User: The target is an outer membrane beta-barrel protein from Mucilaginibacter sp.
Target sequence: MKHFYKLGIFLFFIPFFTSGQTNTDYDKHNFYLGAALNATTTSSSSASPFYGSGGRPYTSYLPALSFGISVPADPNTGKLVFRGELLVSLAKYSSLYQNKVYPYIGVRASYNELGISFTPQVIYNFYNADNFKFYGGIGIALANSFYSNVNYGSQDPNTPFLGDNNYDFVQFDTRGLLKAGIQLHKKWEVYFNYLTSGGTTNRGYFQLNKTNKQVGINYIF
Starting binder: MDFYDIVIEFLEEILKELKDLRKYYKKNPDDEENKIRIAGSTIGIQIVKLAIKAVKKQQKRSKKQ

In silico complex, binder last:
């Protein structure tokens, strides 16, 4: 039985081998390659009767690479576009959980992540001129952490964390995407992405909610 | 009509257009570009349906406050 995201990846790679790929002047399907700055903002919450969330929202800024396909829905109008996008990204994020009675007693969790996501999208061109487009979009990101590491520590640096404190893991998550961007001369895009927090779940009673904001540039060929 | 109603109406129009486009592509399902567009519109319909659902849920929350 195939996993859902493996089927989605397969469906989007089939068009790579079609003959007759044309430039953007004919508005057939196009491929693009890009890079983005990926901002990961986290906040923690707790369902524990003994520990509450103690940390402030934390933001890290790390790179991402994108590769995708754009398929005009109707080349005569150019209003709607279907996209399939792979994104390889780095993220750091953290959480802090403190004892509700003795707030100096607490656990820090620090995460490092190498992720891959597949994000089908629907793009709407609000303004569409020969050398300039302004667009918005929505999508669903199917995100898989290819490699994630968590390191646990005591909130007090002088108190050792008892037990194993370093773990590797894999995580799958589904997130909403909101996009806005401009296209210049049918070759370059500058865009902003907002990725929702889809009710992220950590371990047991401790939750980490993360959101991502991305600013990037794509080259269309 | 509130802001959420405007967004929902816009998404419903997009949903209708996607469904009509998908029917149009299926008239020539052996065309290579139409195969890609069928896949895109099928996934796009689900994306827009989920977006409508999310906006309606947010609208209900705002009315309770």
């Amino acid at each position: 039985m195939k996993h859902f995201y493996k089927l989605g990846i397969f469906l989007f790679f089939i068009p790579f081998f079609t003959s007759g790929q044309t430039n953007t002047d004919y508005d057939k399907h196009n491929f693009y390659l890009g890079a983005a700055l990926n901002a990961t903002t986290t906040s923690s919450s707790s369902a524990s009767p003994f520990y509450g969330s103690g940390g402030r929202p934390y933001t890290s800024y790390l790179p991402a690479l994108s590769f995708g396909i754009s398929v005009p829905a109707d080349p005569n109008t150019g209003k709607l576009v279907f996209r399939g996008e792979l994104l390889v990204s780095l993220a750091k994020y953290s959480s802090l959980y403190q004892n509700k009675v003795y707030p100096y007693i607490g656990v820090r969790a620090s995460y490092n992540e190498l992720g891959i996501s597949f994000t089908p999208q629907v793009i709407y061109n609000f303004y569409n001129a020969d050398n300039f487009k302004f667009y918005g979009g929505i999508g669903i990101a199917l995100a898989n952490s290819f490699y994630s590491n968590v390191n646990y520590g005591s909130q007090d640096p002088n108190t050792p964390f008892l037990g194993d404190n370093n773990y590797d893991f894999v995580q799958f998550d589904t997130r909403g995407l909101l996009k806005a961007g401009i296209q210049l001369h049918k070759k370059w895009e500058v865009y902003f992405n907002y990725l929702t927090s889809g009710g992220t779940t950590n371990r047991g009673y401790f939750q980490l909610n993360k959101t991502n904001k991305q600013v990037g540039i794509n080259y269309i060929f | 009509m509130d802001f959420y109603d405007i967004v929902i109406e816009f998404l419903e129009e997009i949903l209708k257009e996607l469904k009509d486009l998908r029917k149009y592509y299926k008239k020539n399902p052996d065309d290579e570009e139409n195969k890609i567009r069928i896949a895109g519109s099928t996934i796009g319909i689900q994306i827009v349906k989920l977006a409508i659902k999310a906006v309606k849920k947010q609208q209900k929350r705002s009315k309770k406050q």
Nothing here was tested in the lab: the structures and the effects on binding alike are computed by a model. Does the binder bind the target better with I36→Q and G44→D?

Expert: The baseline here is the starting binder. Its I36, on helix 2, packs against the target's P15, H29 and V71, while G44, further along the same helix, only grazes the target's V122. The predicted answer is no, much worse. The model can't settle on a trustworthy placement for this mutant, so the new contacts of Q36 and D44 can't be read. A likely reason is that both mutations bring polar groups, one of them charged, to spots that face greasy target residues. They were made together, so the damage can't be divided between them. The baseline stays as it was.

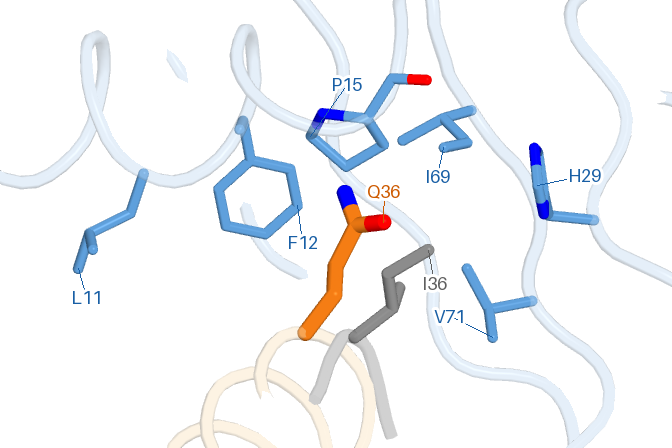
Close-up of I36→Q near the target's P15, H29 and V71, with the old side chain in gray, the new one in orange and the target's residues in blue. Here and below, any dashes link polar atoms that lie close in one sampled model; the text goes by what most predictions agree on, which may be fewer bonds.

User: Does F10→V undermine what the baseline already does well against the target?

Expert: F10 sits on helix 1 and packs against Y124, an aromatic residue on one of the target's strands. Yes, by prediction the mutation undermines it badly. V10 keeps no steady contact with the target. Valine is greasy too, but it is smaller and has no ring, so it probably can't reach or cover Y124 as phenylalanine does. This is a single mutation, so the predicted loss belongs to position 10 alone. The baseline is unchanged.

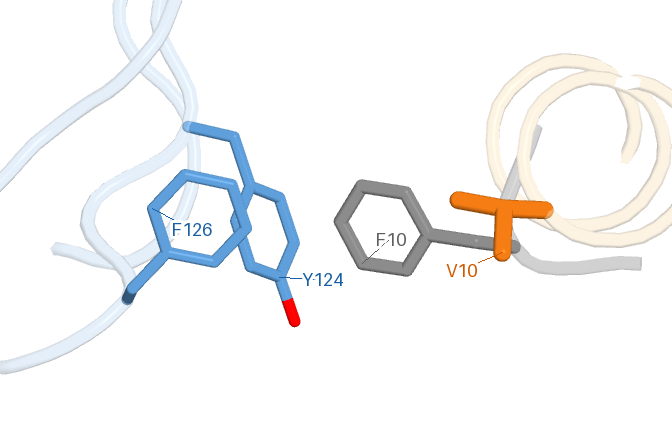
Close-up of F10→V beside the target's Y124 and F126.

User: I wonder if you could help me understand the effect of L11→Y with E17→P on how well the binder recognises the target.

Expert: Both residues are on helix 1. L11 makes only a glancing contact with the target's I138, and E17 lies against L80, a strand residue of the target. Recognition is expected to suffer severely. The model finds no placement it can stand behind, so nothing certain can be said about what Y11 or P17 touches. Proline is a poor fit for the middle of a helix, which may be part of the trouble, but Y11 came with it and could also contribute. The baseline doesn't move.

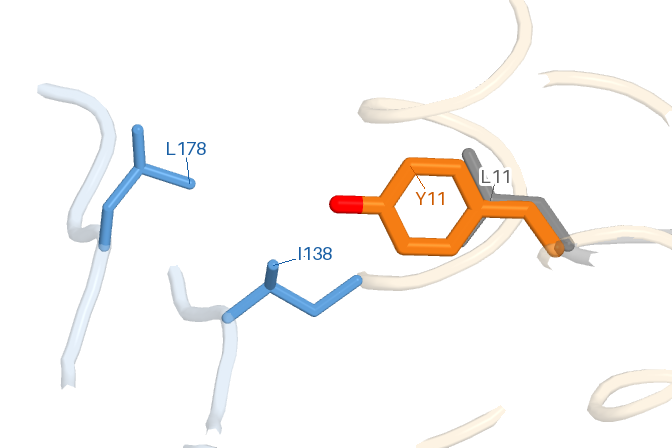
Close-up of L11→Y near the target's I138 and L178.

User: Is the target predicted to be bound less tightly after E33→D and V48→A?

Expert: E33, on helix 2, hydrogen-bonds through its side chain to the target's H29 and to that residue's backbone, in a loop. V48, much further along the helix, just brushes the target's I138. Yes, less tightly, and by a wide margin in the prediction. The mutant's pose is too uncertain to show what D33 and A48 do. Aspartate keeps the negative charge but is shorter, so it may fall short of H29; alanine also trims a greasy side chain at 48. Neither mutation is isolated, and the baseline carries on without them.

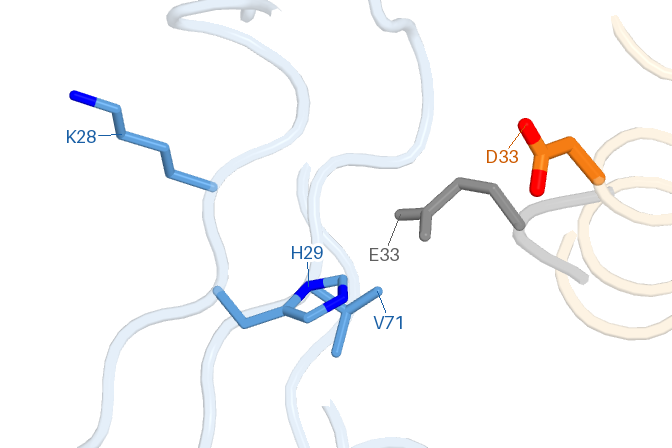
Close-up of E33→D with the target's K28, H29 and V71.

User: Does L11→W together with E17→F cost us anything in binding to the target?

Expert: These are again the helix 1 residue that grazes the target's I138 and the one that packs against its L80. Yes, much of the binding is lost, according to the model. No dependable pose emerges, so W11 and F17 have no contacts worth quoting. Two bulky aromatic rings replace smaller or charged side chains here, and the likeliest problem is that they don't fit the existing arrangement. Which of the two matters more is unknown. The baseline remains the starting binder.

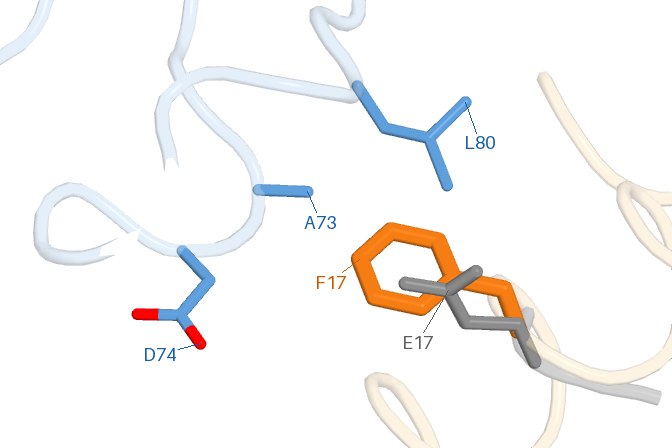
Close-up of E17→F near the target's A73, D74 and L80.

User: Does the binder bind the target better with A39→G and G44→S?

Expert: Both positions are on helix 2. A39 has no steady contact with the target, and G44 merely skims V122. Yes, better, by prediction. G39 still touches nothing on the target, but S44 now packs against F82 and V122, two greasy strand residues. The gain may come from serine having a small side chain where glycine has none, though A39→G came along and could have contributed. This mutant becomes the new baseline, so G39 and S44 are both carried forward.

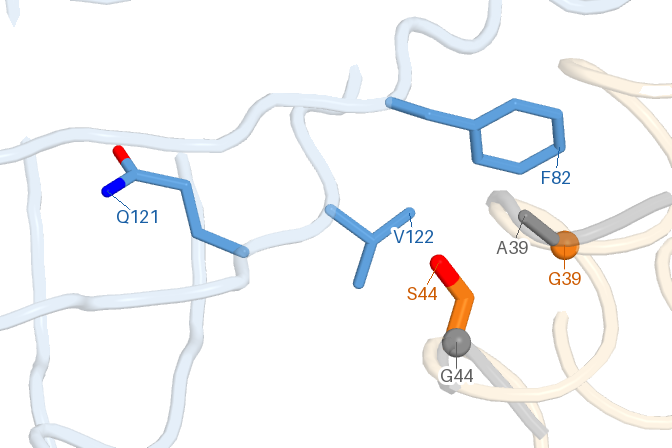
Close-up of G44→S and A39→G with the target's F82, Q121 and V122.

User: Does F10→M with L21→Q undermine what the baseline already does well against the target?

Expert: In the current baseline, F10 packs against both Y124 and F126 of the target. L21, later on helix 1, lightly touches A73 and L80. Yes, the pair is predicted to undermine it heavily. The model no longer gives a firm pose, so M10 and Q21 can't be assigned contacts. Methionine is greasy but lacks the aromatic ring that suits Y124 and F126, and glutamine puts a polar group near L80. Either could be responsible. The baseline keeps F10 and L21.

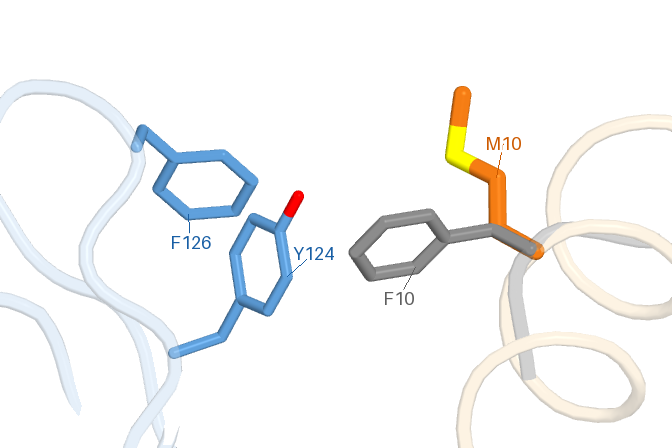
Close-up of F10→M beside the target's Y124 and F126.

User: I wonder if you could help me understand the effect of E13→D on how well the binder recognises the target.

Expert: E13 is on helix 1 and has no steady contact with the target. Recognition improves in the prediction. D13 makes no steady contact either, and the charge is the same, only on a shorter side chain. The contacts therefore don't explain the gain, and it's better to leave the cause open than to invent one. D13 is carried forward in the new baseline.

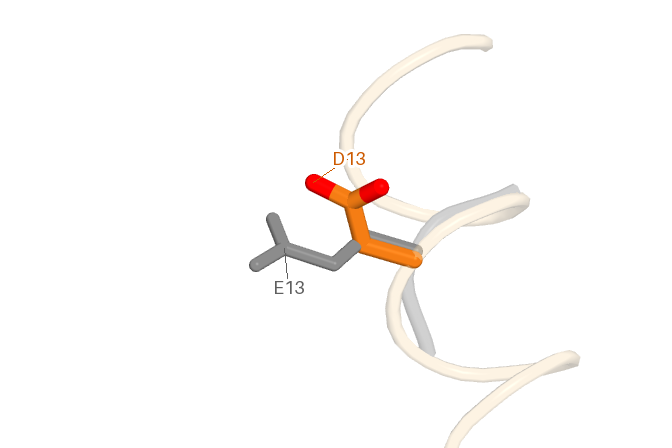
Close-up of E13→D, a position with no target residue close enough to be drawn.

User: Is the target predicted to be bound less tightly after V7→A and N28→H?

Expert: V7 is near the start of helix 1 and N28 is in the loop between the helices. Neither has a steady contact with the target. No, more tightly, the model predicts. A7 and H28 stay clear of the target too, but elsewhere I36 now packs against the target's H29. That extra contact may reflect a small adjustment in how the binder sits, though it doesn't show which mutation helped. Both go into the new baseline.

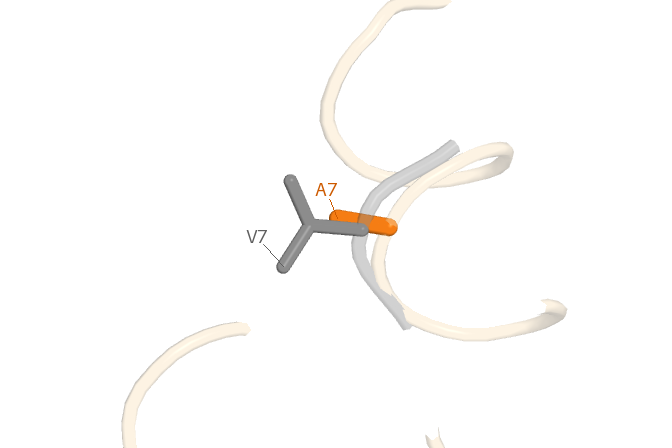
Close-up of V7→A, where no target residue is close enough to be drawn.

User: Does S41→A with S44→G cost us anything in binding to the target?

Expert: On helix 2 of the baseline, S41 packs against the target's F82, and S44 packs against F82 and V122. Yes, the predicted loss of binding is large. A41 still rests on F82, but G44 is back to a faint touch on V122. Around them, Y25 lets go of F82 and I36 lets go of H29, while L21 picks up A73 and R37 picks up P75. Removing side-chain bulk at 44 probably loosens the fit around F82, although S41→A is never tested without it. The baseline keeps both serines.

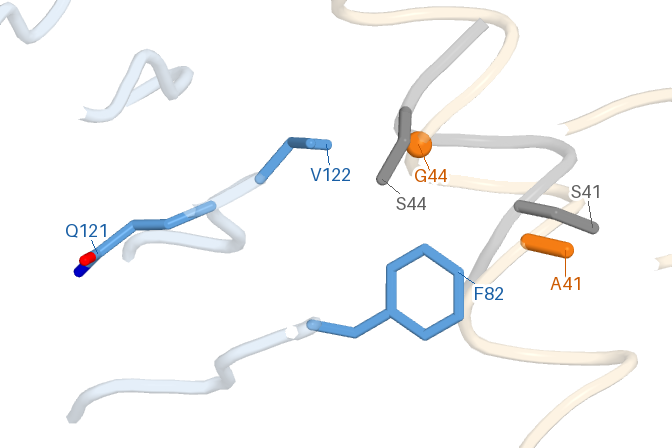
Close-up of S44→G and S41→A with the target's F82, Q121 and V122.

User: Does the binder bind the target better with I36→H and S62→A?

Expert: I36 packs against the target's H29 and V71 from helix 2. S62, near the far end of that helix, has no steady contact. No, much worse in the prediction. The binder shifts on the target, H36 has no steady contact, and Y25 loses its packing on F82. A62 touches nothing, as before. Histidine is more polar than isoleucine and so a weaker match for V71, which is the probable reason. The baseline stands.

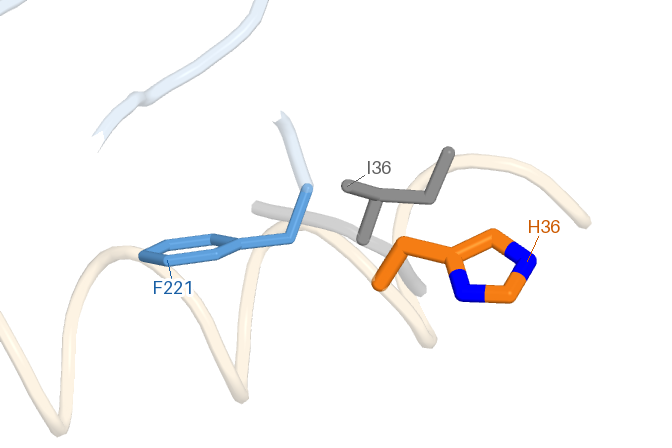
Close-up of I36→H, with the target's F221 drawn.

User: Does Y25→M with E33→S undermine what the baseline already does well against the target?

Expert: Y25, on helix 1, hydrogen-bonds through its side chain to the backbone of the target's A73 and packs on F82. E33 packs on K28 and H29, and hydrogen-bonds to H29 and its backbone. Yes, the prediction is that this undermines it drastically. M25 only grazes A73, S33 has no steady contact, the pose shifts, and I47 loses the target's Q121. Methionine can't replace tyrosine's hydroxyl, and serine is short and uncharged, so both anchors are plausibly weakened. The two effects can't be separated, and the baseline is kept.

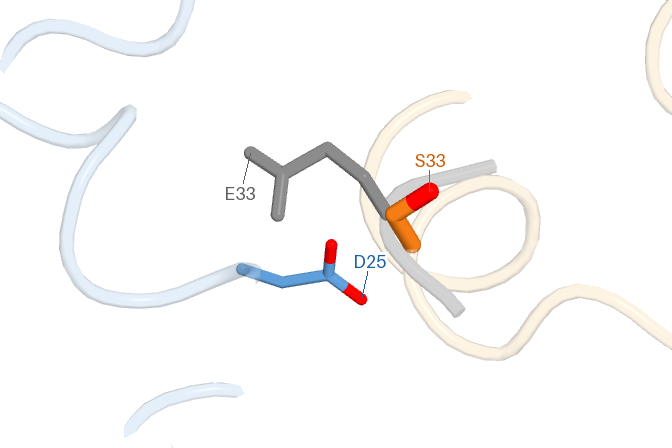
Close-up of E33→S, with the target's D25 drawn.

User: I wonder if you could help me understand the effect of Y24→E and I36→N on how well the binder recognises the target.

Expert: Y24 is next to Y25 on helix 1 but has no steady contact with the target itself. I36 is the helix 2 residue on H29 and V71. Recognition suffers greatly, by the model's estimate. The predicted pose is too unsure to reveal what E24 or N36 does. Asparagine is polar and would be a poor partner for V71, which offers a reasonable explanation, but the new charge at 24 may matter as well. Neither mutation enters the baseline.

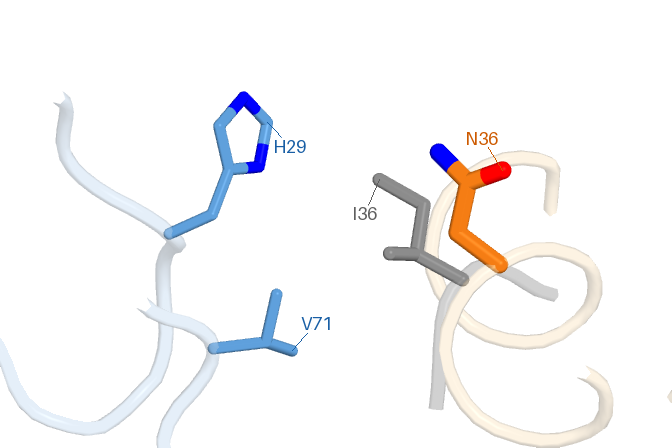
Close-up of I36→N with the target's H29 and V71.

User: Is the target predicted to be bound less tightly after Y25→A and I47→V?

Expert: Y25 holds the backbone of A73 and packs on F82. I47, on helix 2, packs against P120, Q121, I138 and G139, all on the target. Yes, far less tightly, as modelled. There is no reliable pose from which to read new contacts. Alanine has neither the ring nor the hydroxyl of tyrosine, so a serious loss at 25 would be unsurprising. Valine is only a little smaller than isoleucine, but its share can't be ruled out. The baseline retains Y25 and I47.

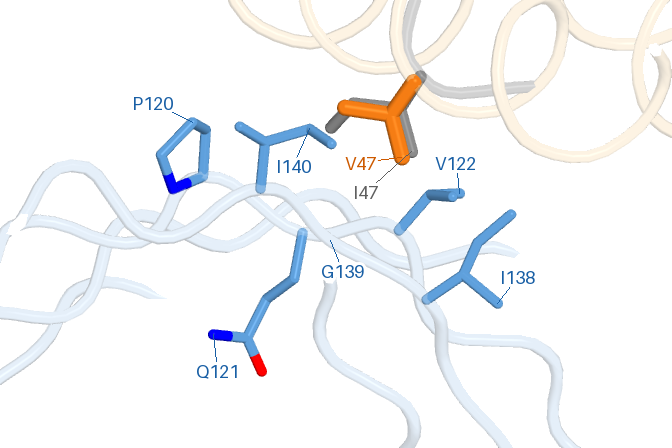
Close-up of I47→V with the target's P120, Q121, V122, I138, G139 and I140.

User: Does S44→T cost us anything in binding to the target?

Expert: S44 packs on the target's F82 and V122. Yes, some binding is lost in the prediction, a plain loss rather than a collapse. T44 still packs on the same two residues, but I47 gives up its contact with Q121. Threonine is slightly larger than serine, so it may crowd a close-fitting spot. As the only mutation here, it carries the result by itself. The baseline keeps S44.

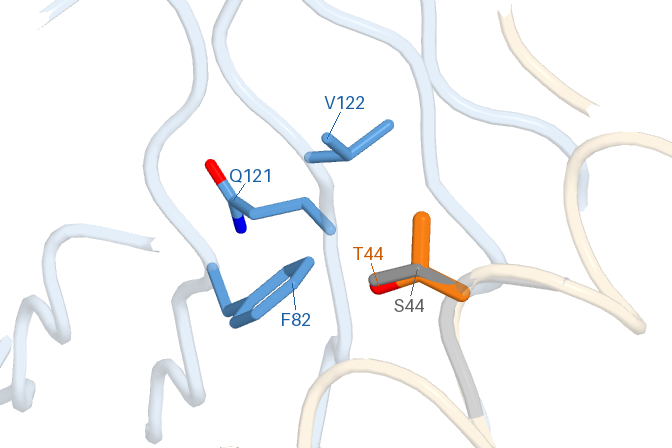
Close-up of S44→T with the target's F82, Q121 and V122.

User: Does the binder bind the target better with L18→I and L21→M?

Expert: Both are on helix 1. L18 packs on the target's F82, and L21 lightly touches A73 and L80. No, about the same, the model predicts. I18 still packs on F82, M21 sits more firmly on A73 and L80, and I47 gains V122. These are swaps of one greasy side chain for another of similar size, which probably explains why so little changes. The added contacts bring no predicted benefit, and the baseline stays with L18 and L21.

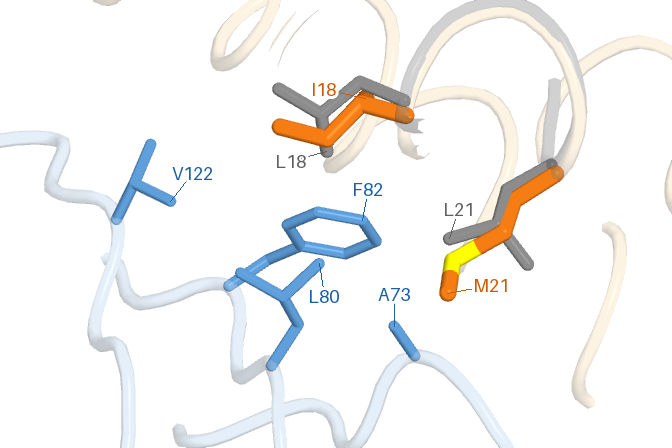
Close-up of L18→I and L21→M with the target's A73, L80, F82 and V122.

User: Does Y25→R with I36→Y undermine what the baseline already does well against the target?

Expert: Y25 hydrogen-bonds to the backbone of A73 and packs on F82, while I36 packs on H29 and V71. Yes, it is predicted to undermine it severely. The model has no confidence in any one pose, so R25 and Y36 can't be given contacts. Arginine brings a charge in place of an aromatic ring, and tyrosine is much bulkier than isoleucine, so either could spoil the fit. The baseline is unchanged.

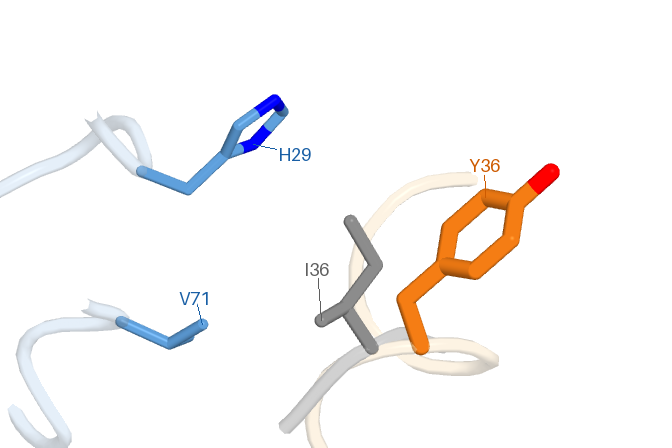
Close-up of I36→Y with the target's H29 and V71.

User: I wonder if you could help me understand the effect of S41→I on how well the binder recognises the target.

Expert: S41 packs on the target's F82 from helix 2. Recognition suffers badly in the prediction, and the pose becomes too uncertain to show where I41 goes. Isoleucine is greasy, which might seem to suit F82, but it is also much larger than serine, so lack of room is the likelier problem. This mutation is on its own, so the loss is tied to position 41. The baseline is kept.

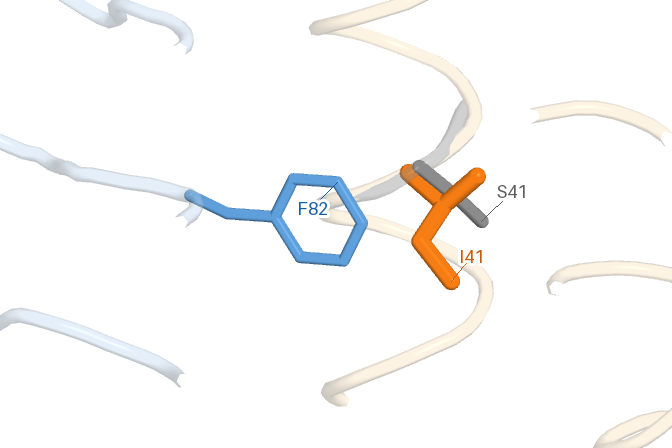
Close-up of S41→I with the target's F82.

User: Which binder comes out best, and how does it differ from the start?

Expert: The best is the baseline as it now stands, with V7→A, E13→D, N28→H, A39→G and G44→S. It is predicted to bind far better than the starting binder, and the model is confident of its interface.
Final binder: MDFYDIAIEFLEDILKELKDLRKYYKKHPDDEENKIRIGGSTISIQIVKLAIKAVKKQQKRSKKQ

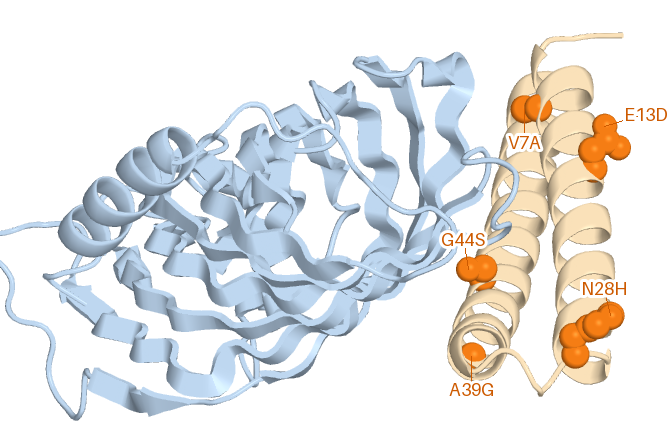
The whole final complex, with the target in pale blue, the binder in pale orange and the side chains that differ from the start as orange spheres.

User: So what does this target want from a binder?

Expert: The predictions favor a greasy, well-fitted face against the target's strands, with a few polar anchors at its loops. On helix 1, position 10 calls for an aromatic side chain against Y124 and F126: valine alone fails there, and methionine fails in a pair. Position 25 favors tyrosine, which both packs on F82 and hydrogen-bonds to the backbone of A73; methionine, alanine and arginine all do badly, though always alongside another mutation. Position 18 needs a greasy side chain on F82, and leucine or isoleucine appears to serve.

On helix 2, position 33 favors glutamate, long and negatively charged, by K28 and H29. Position 36 favors isoleucine against H29 and V71; glutamine, histidine, asparagine and tyrosine all coincide with large predicted losses, again in pairs. Positions 41 and 44 want something small near F82. Isoleucine at 41 and threonine at 44 each lose on their own, while serine suits both in the best binder. I47 covers P120, Q121, I138 and G139, and its one replacement, valine, came with the loss of Y25.

Other contacts in the final model, such as I14 on Y124, R37 on the backbones of Y26 and P72, I43 on P120 and L50 on I140, look worth keeping but were never varied. At 11 and 17, the pairs tried all fail, so leaving L11 and E17 alone is the cautious choice. What to avoid is polar or charged groups facing the greasy strands, extra bulk where the helix sits close to F82, and shortened side chains at the anchors. Positions away from the target still deserve attention: E13→D helps by itself in the prediction, for reasons the contacts don't show.